Engineer: The target is the ethyl tert-butyl ether degradation protein EthD from Chloroflexota: MIVVSMFFPNTNQTKFDNIYYRNSHYKIVRNLLDPLGLVEIEMLAGVSDTSPETPPKYHAITNFKFKSIENVHNAFTQTAKTIIIDSQNFTNTKPLFQISEIIV

The starting nanobody is: QVQLVESGGGLVQAGGSLRLSCAASGYTLDNYIVGWFRQAPGKEREGVAAMIISDGTALYADSVKGRFTISRDKGKNTVYLQMDSLKPEDTATYYCAADDLDADYRSKRQWGQGTQVTVSS

The two are predicted to dock like this:
Amino acid sequence: MIVVSMFFPNTNQTKFDNIYYRNSHYKIVRNLLDPLGLVEIEMLAGVSDTSPETPPKYHAITNFKFKSIENVHNAFTQTAKTIIIDSQNFTNTKPLFQISEIIV
Amino acid sequence: QVQLVESGGGLVQAGGSLRLSCAASGYTLDNYIVGWFRQAPGKEREGVAAMIISDGTALYADSVKGRFTISRDKGKNTVYLQMDSLKPEDTATYYCAADDLDADYRSKRQWGQGTQVTVSS
Repeated sequence: MIVVSMFFPNTNQTKFDNIYYRNSHYKIVRNLLDPLGLVEIEMLAGVSDTSPETPPKYHAITNFKFKSIENVHNAFTQTAKTIIIDSQNFTNTKPLFQISEIIV
Repeated sequence: QVQLVESGGGLVQAGGSLRLSCAASGYTLDNYIVGWFRQAPGKEREGVAAMIISDGTALYADSVKGRFTISRDKGKNTVYLQMDSLKPEDTATYYCAADDLDADYRSKRQWGQGTQVTVSS
């Protein structure tokens, strides 16, 4: 299993519409990626740093699961522009991306 | 009651063409994303194509890219799948599904009942 992680940084200037993220963005990315091999999507809202009084480093994290790296490359070649443009409807942050393999 | 009705399936020779229709009743698709899915016997259902209806953004599975075209007619509240250069491996039941982009995340996709496509060698 391969995971693509999309991290939304949390700074003093962060603007983030949680309702759009949870509803409209979720549906857009799920439906765009379904024909491209999406297995599972997980959307995480930041709670805090490990110190509970410290704000989270990321306001949100989206994890996309795929069966193979080939699926990931094809999927994001076709969709990355659309997904990044849609992020402008809910945040002023530039998302960070990482591709990881699930080892356990 | 809101419903999706697929039509246009049938039997066709390899290399031939079919056009599937997905007509919505009881609501407009203006703020929806619509997908085409297919399922062959003994296989998992797979996504084939998807379109954001408001702006026409379309995406295709690799197995059909260049052969299939998704399109929309807003006036008829209908989404189409033009299938060209059909192969025996395209044989499946084809479903359309619609998801309301303005609804709560817990709202479920609306599915049609499916239309059979059979491609003979």

Analyst: Every structure and binding effect discussed here is a computed prediction, with no measurement behind it.

Engineer: Numbering sequentially along each chain, what does p.Arg109Lys in the binder's CDR3 do?

Analyst: Predicted affinity rises, and this design becomes the running best. Arg109 forms a salt bridge with target Asp34 but sits near the like charge of target Arg30. Lysine instead hydrogen-bonds to target Asn31. Easing that repulsion probably outweighs losing the bridge.

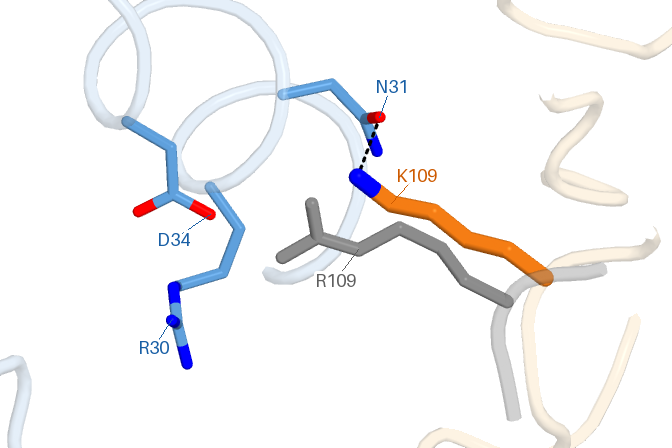
The p.Arg109Lys swap, with the old side chain gray, the new one orange, and target Arg30, Asn31 and Asp34 blue. Dashes in these pictures mark polar contacts in a single prediction; the description keeps to bonds found in a majority of the models.

Engineer: What about p.Ile33Phe in CDR1 together with p.Tyr105His in CDR3?

Analyst: The pair lowers predicted affinity. Phe33 keeps isoleucine's packing against target Asn31 and Leu32 and also reaches Pro35. His105, like tyrosine, rests against target Arg22 and Tyr26 with a backbone hydrogen bond to Asn23, and it adds another bond to Asn23. Elsewhere, binder Asp99 stops packing against target Lys27, and binder Leu101 loses its backbone bond to target Ser24. CDR3 may be seated less well, but neither swap can be blamed alone.

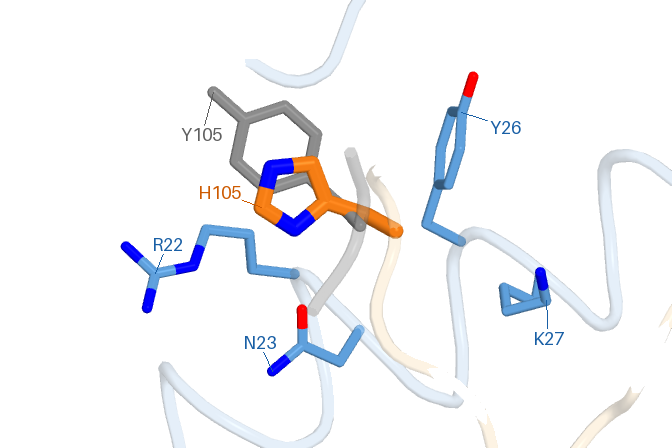
The p.Tyr105His swap beside target Arg22, Asn23, Tyr26 and Lys27.

Engineer: How does p.Leu59Tyr in CDR2 fare?

Analyst: Predicted affinity falls. Leu59 lies against target Leu32, Gln78 and Thr79. Tyrosine keeps those contacts, reaches Leu36 and hydrogen-bonds to Thr82. However, hydrogen bonds vanish between binder Asp62 and target Asn74, and between binder Asp100's backbone and target Lys27. The larger ring may gain local contacts by shifting the rest of the binder.

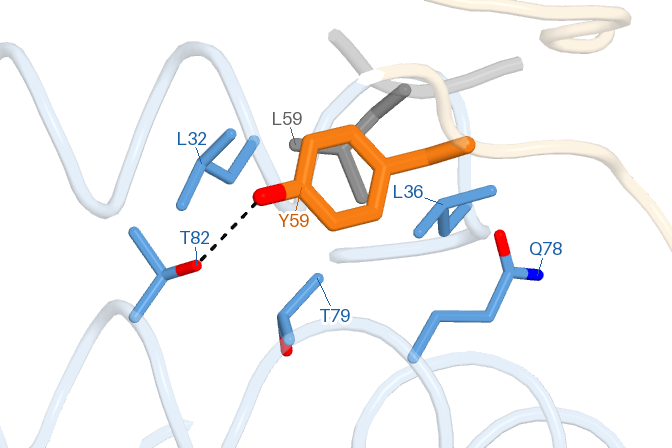
The p.Leu59Tyr swap among target Leu32, Leu36, Gln78, Thr79 and Thr82.

Engineer: And p.Tyr105Asn by itself?

Analyst: That brings predicted affinity down. Asparagine hydrogen-bonds to target Asn23 and the backbone of Arg22, and still touches Tyr26. Tyrosine's packing against Arg22 is gone, as are the backbone bonds from binder Asp100 and Leu101. Small polar contacts seem a poor substitute for a broad ring lying along this helix.

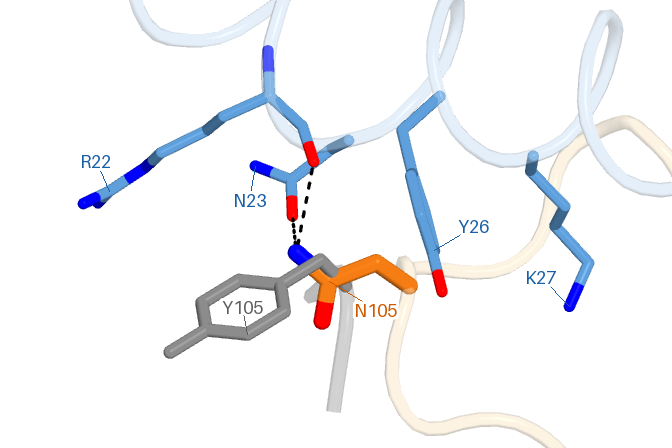
The p.Tyr105Asn swap with target Arg22, Asn23, Tyr26 and Lys27.

Engineer: What happens with p.Asp100Ser in CDR3?

Analyst: Predicted affinity drops below the running best. Asp100 bonds to target Lys27 through its backbone, whereas serine only grazes that lysine. Serine has the same backbone atoms, so the effect may come through loop shape or the loss of negative charge near Lys27.

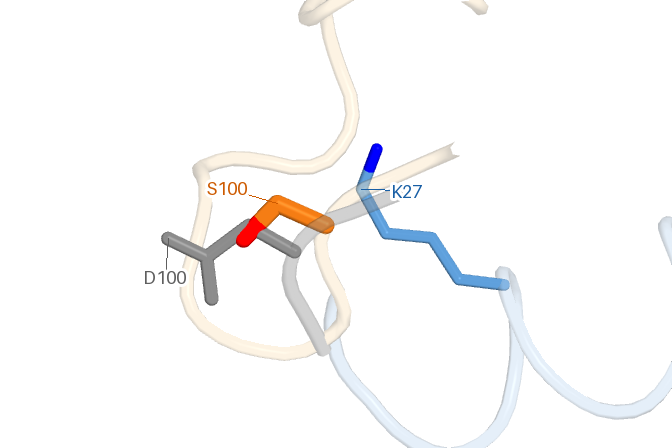
The p.Asp100Ser swap next to target Lys27.

Engineer: Suppose a design combines p.Tyr105Gln and p.Lys109Gly.

Analyst: Predicted affinity falls steeply. No reliable bound arrangement emerges, so the new contacts are unknown. The swaps remove both the ring lying against target Arg22 and Tyr26 and the side chain bonding to target Asn31. Glycine might also loosen CDR3, but these effects cannot be separated.

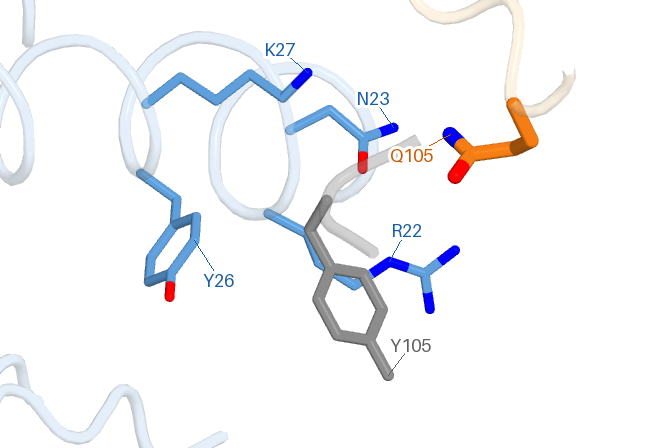
The p.Tyr105Gln swap, laid onto the earlier design's pose, with target Arg22, Asn23, Tyr26 and Lys27.

Engineer: What does p.Ala103Tyr, also in CDR3, give?

Analyst: A fall in predicted affinity. Alanine only brushes target Asn23 and Lys27, and tyrosine, for all its size, merely skims Lys27. Binder Asp99 loses its packing against that lysine, and binder Leu101 its bond to target Ser24. The extra bulk appears to disturb the loop without finding a surface of its own.

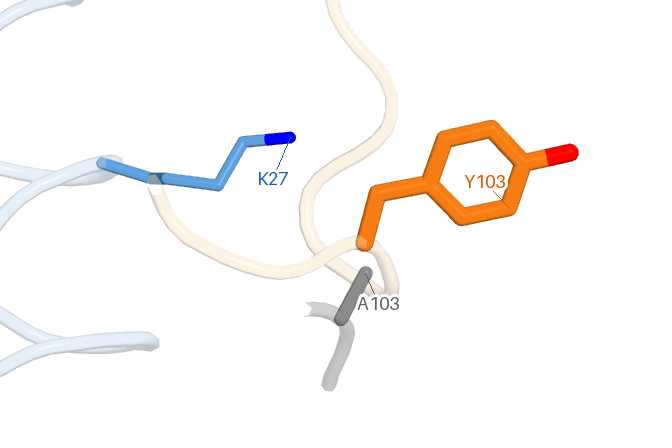
The p.Ala103Tyr swap near target Lys27.

Engineer: How about p.Asp99Leu with p.Ser107Ile, both in CDR3?

Analyst: Predicted affinity falls sharply, and the binder cannot be placed with confidence. In the running best, Asp99 makes a salt bridge with target Lys27 and a hydrogen bond to target Asn31, while Ser107 hydrogen-bonds to the same lysine. Hydrocarbon side chains can do neither, so together they probably leave that charge short of partners.

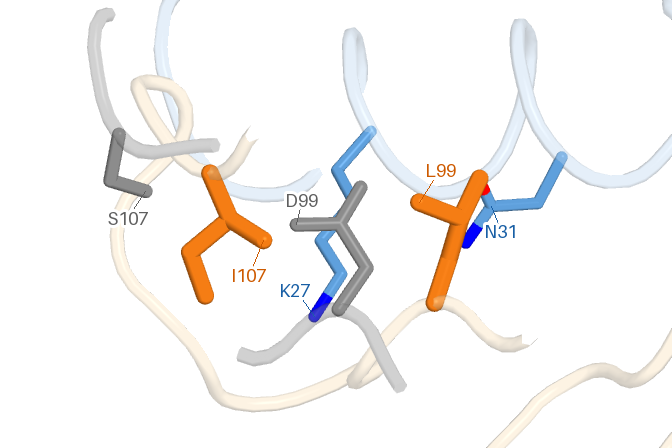
The p.Asp99Leu and p.Ser107Ile swaps with target Lys27 and Asn31.

Engineer: And p.Asp99Asn with p.Ser107Arg at those same positions?

Analyst: Here too the fall in predicted affinity is large, with no dependable model of the complex. Asparagine removes the negative charge facing target Lys27, and arginine puts a bulky positive group where serine bonds to it. Repulsion and crowding are both plausible.

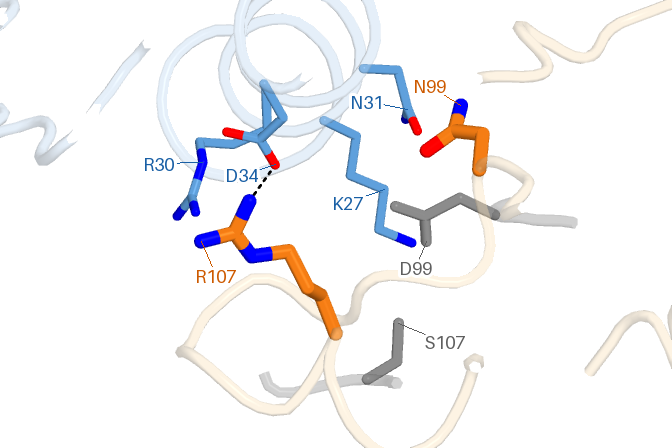
The p.Asp99Asn and p.Ser107Arg swaps with target Lys27, Arg30, Asn31 and Asp34.

Engineer: What does p.Asp99Asn do alone?

Analyst: Predicted affinity falls, though less severely. Asn99 hydrogen-bonds to target Lys27 and Asn31 but cannot keep aspartate's salt bridge. Binder Leu101 and Tyr105 lose their backbone bonds, although binder Lys109 gains a bridge to target Asp34. Asparagine is nearly aspartate's shape, which points to charge as the missing feature. The comparison also suggests that Arg107 adds harm in the preceding design.

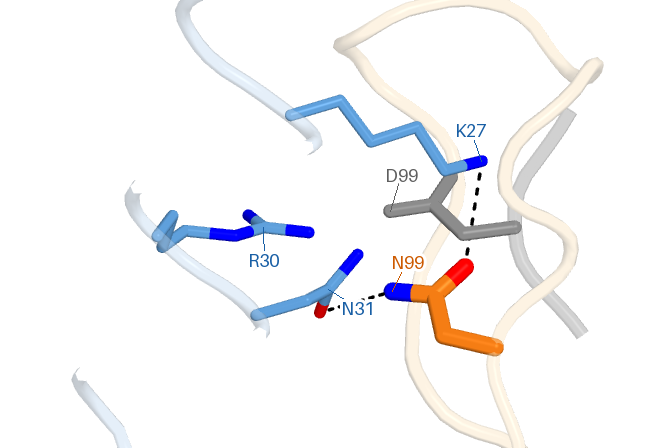
The p.Asp99Asn swap facing target Lys27, Arg30 and Asn31.

Engineer: Where does p.Asp100Tyr lead?

Analyst: To a steep fall in predicted affinity. Aspartate's backbone bonds to target Lys27, but the tyrosine design has no trustworthy placement to compare. A large ring may be incompatible with this loop's binding shape.

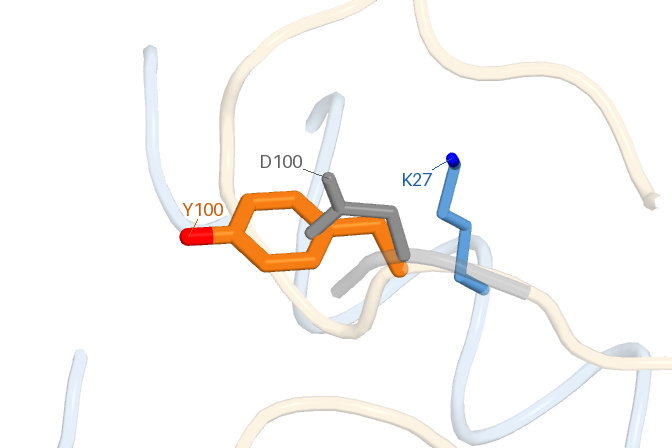
The p.Asp100Tyr swap, laid onto the earlier design's pose, near target Lys27.

Engineer: What about p.Ile33Leu in CDR1?

Analyst: Predicted affinity drops a long way. Ile33 nestles against target Asn31 and Leu32, whereas with leucine the binder's position is uncertain. Isoleucine branches closer to the backbone, and that shape may matter here, but the contacts do not explain so large an effect.

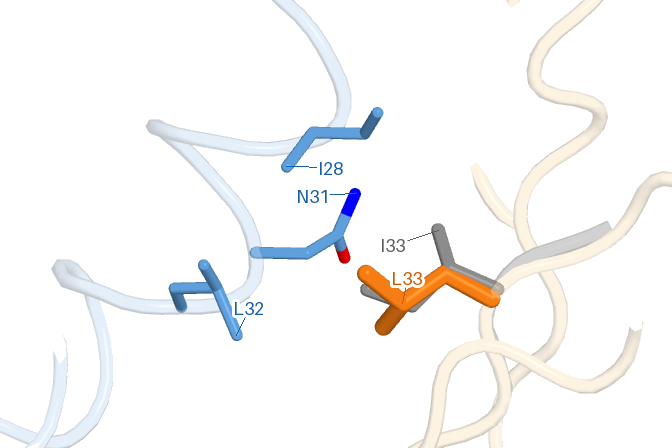
The p.Ile33Leu swap beside target Ile28, Asn31 and Leu32.

Engineer: How does p.Asp104Pro in CDR3 turn out?

Analyst: It lowers predicted affinity. Aspartate has only glancing contact with target Asn23 and Lys27, and proline only with Lys27. Binder Asp62 trades its hydrogen bond to target Asn74 for packing. These changes explain little, though proline's rigidity or the lost charge could contribute.

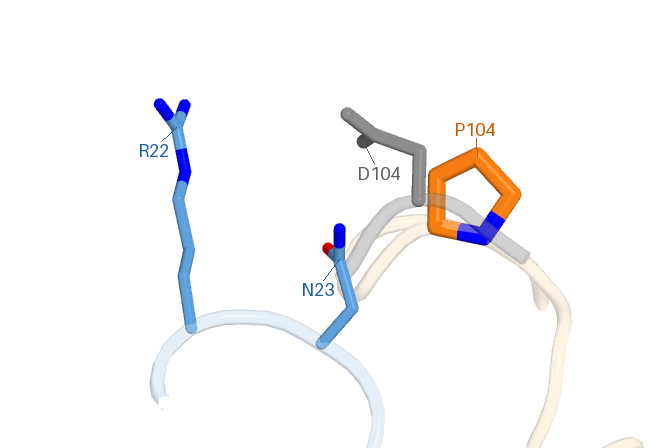
The p.Asp104Pro swap with target Arg22 and Asn23.

Engineer: What comes of pairing p.Leu59Val with p.Asp100Ser?

Analyst: Predicted affinity rises greatly, and both swaps join Lys109 in the running best. Val59 keeps leucine's contacts with target Leu32 and Gln78 and exchanges Thr79 for the more hydrophobic Leu36. Ser100 again gives up the backbone bond to target Lys27, while binder Lys109 gains a salt bridge with target Asp34. Since p.Asp100Ser alone is unfavorable, valine seems to drive the gain, either by itself or in concert with serine. Its compact side chain may fit the target's leucines without displacing the rest of the binder.

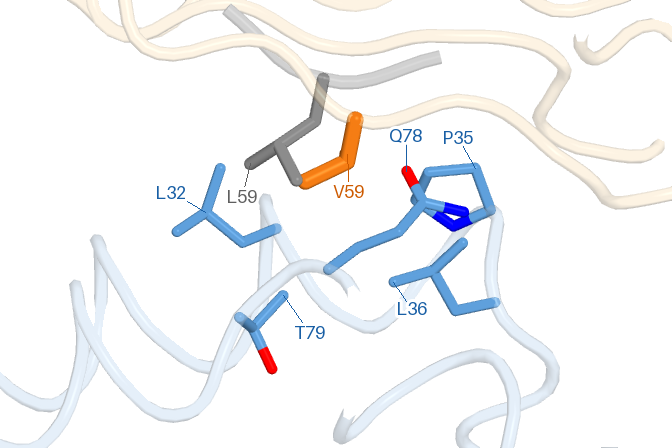
The p.Leu59Val swap among target Leu32, Pro35, Leu36, Gln78 and Thr79.

Engineer: On that background, what does p.Asp99Phe do?

Analyst: Predicted affinity falls heavily. Asp99 now forms salt bridges with both Lys27 and Arg30 of the target and hydrogen-bonds to Asn31. Phenylalanine keeps the packing against Lys27 and Asn31 but none of those polar bonds, and binder Ile33 slips from target Leu32 to Ile28. Filling the space is apparently not enough.

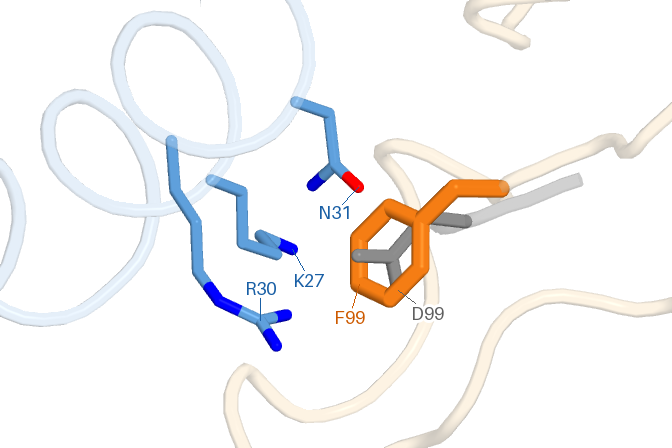
The p.Asp99Phe swap facing target Lys27, Arg30 and Asn31.

Engineer: And p.Asp99Asn on this running best?

Analyst: The design suffers a large fall in predicted affinity. Asn99 scarcely reaches target Lys27 and Asn31, and the salt bridges are gone. New backbone bonds from binder Ala103 and Asp104 to target Lys27 do not compensate. The same swap costs more than before, probably because aspartate now engages Arg30 as well.

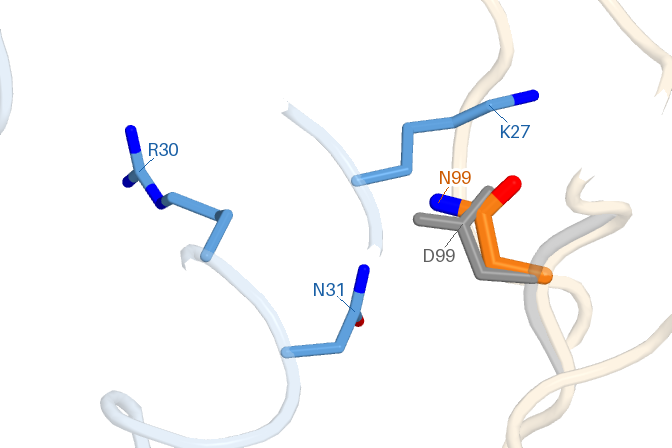
The p.Asp99Asn swap with target Lys27, Arg30 and Asn31.

Engineer: Which design is best overall?

Analyst: The one carrying p.Leu59Val, p.Asp100Ser and p.Arg109Lys, whose predicted affinity is far above the starting nanobody's: QVQLVESGGGLVQAGGSLRLSCAASGYTLDNYIVGWFRQAPGKEREGVAAMIISDGTAVYADSVKGRFTISRDKGKNTVYLQMDSLKPEDTATYYCAADSLDADYRSKKQWGQGTQVTVSS

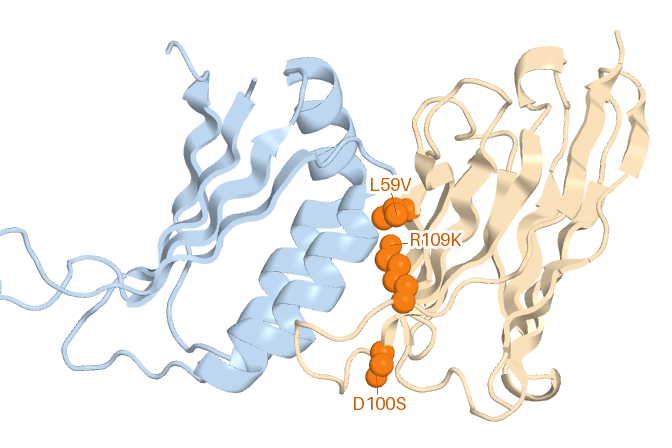
The whole final complex, with the target pale blue, the binder pale orange and the side chains that differ from the start as orange spheres.

Engineer: So what does this target want from a binder?

Analyst: The predictions favor a polar CDR3 matched to the target helix bearing Lys27, Arg30, Asn31 and Asp34. That means negatively charged Asp99 against Lys27 and Arg30, a small hydrogen-bonding residue such as Ser107 beside Lys27, and lysine over arginine at 109, reaching Asn31 and Asp34. Tyrosine is preferred at binder position 105, covering target Arg22 and Tyr26. Binder Leu101, never varied, contacts target Ser24, Lys27 and Ile28.

Around target Leu32, they favor compact, branched hydrophobic side chains: Ile33, and Val59, which appears only alongside Ser100. They disfavor neutralizing position 99, adding aromatic bulk at 59, 100 or 103, and placing leucine at 33 or proline at 104. Extra local contacts are no sure gain in predicted affinity, especially when CDR3 loses backbone hydrogen bonds in exchange.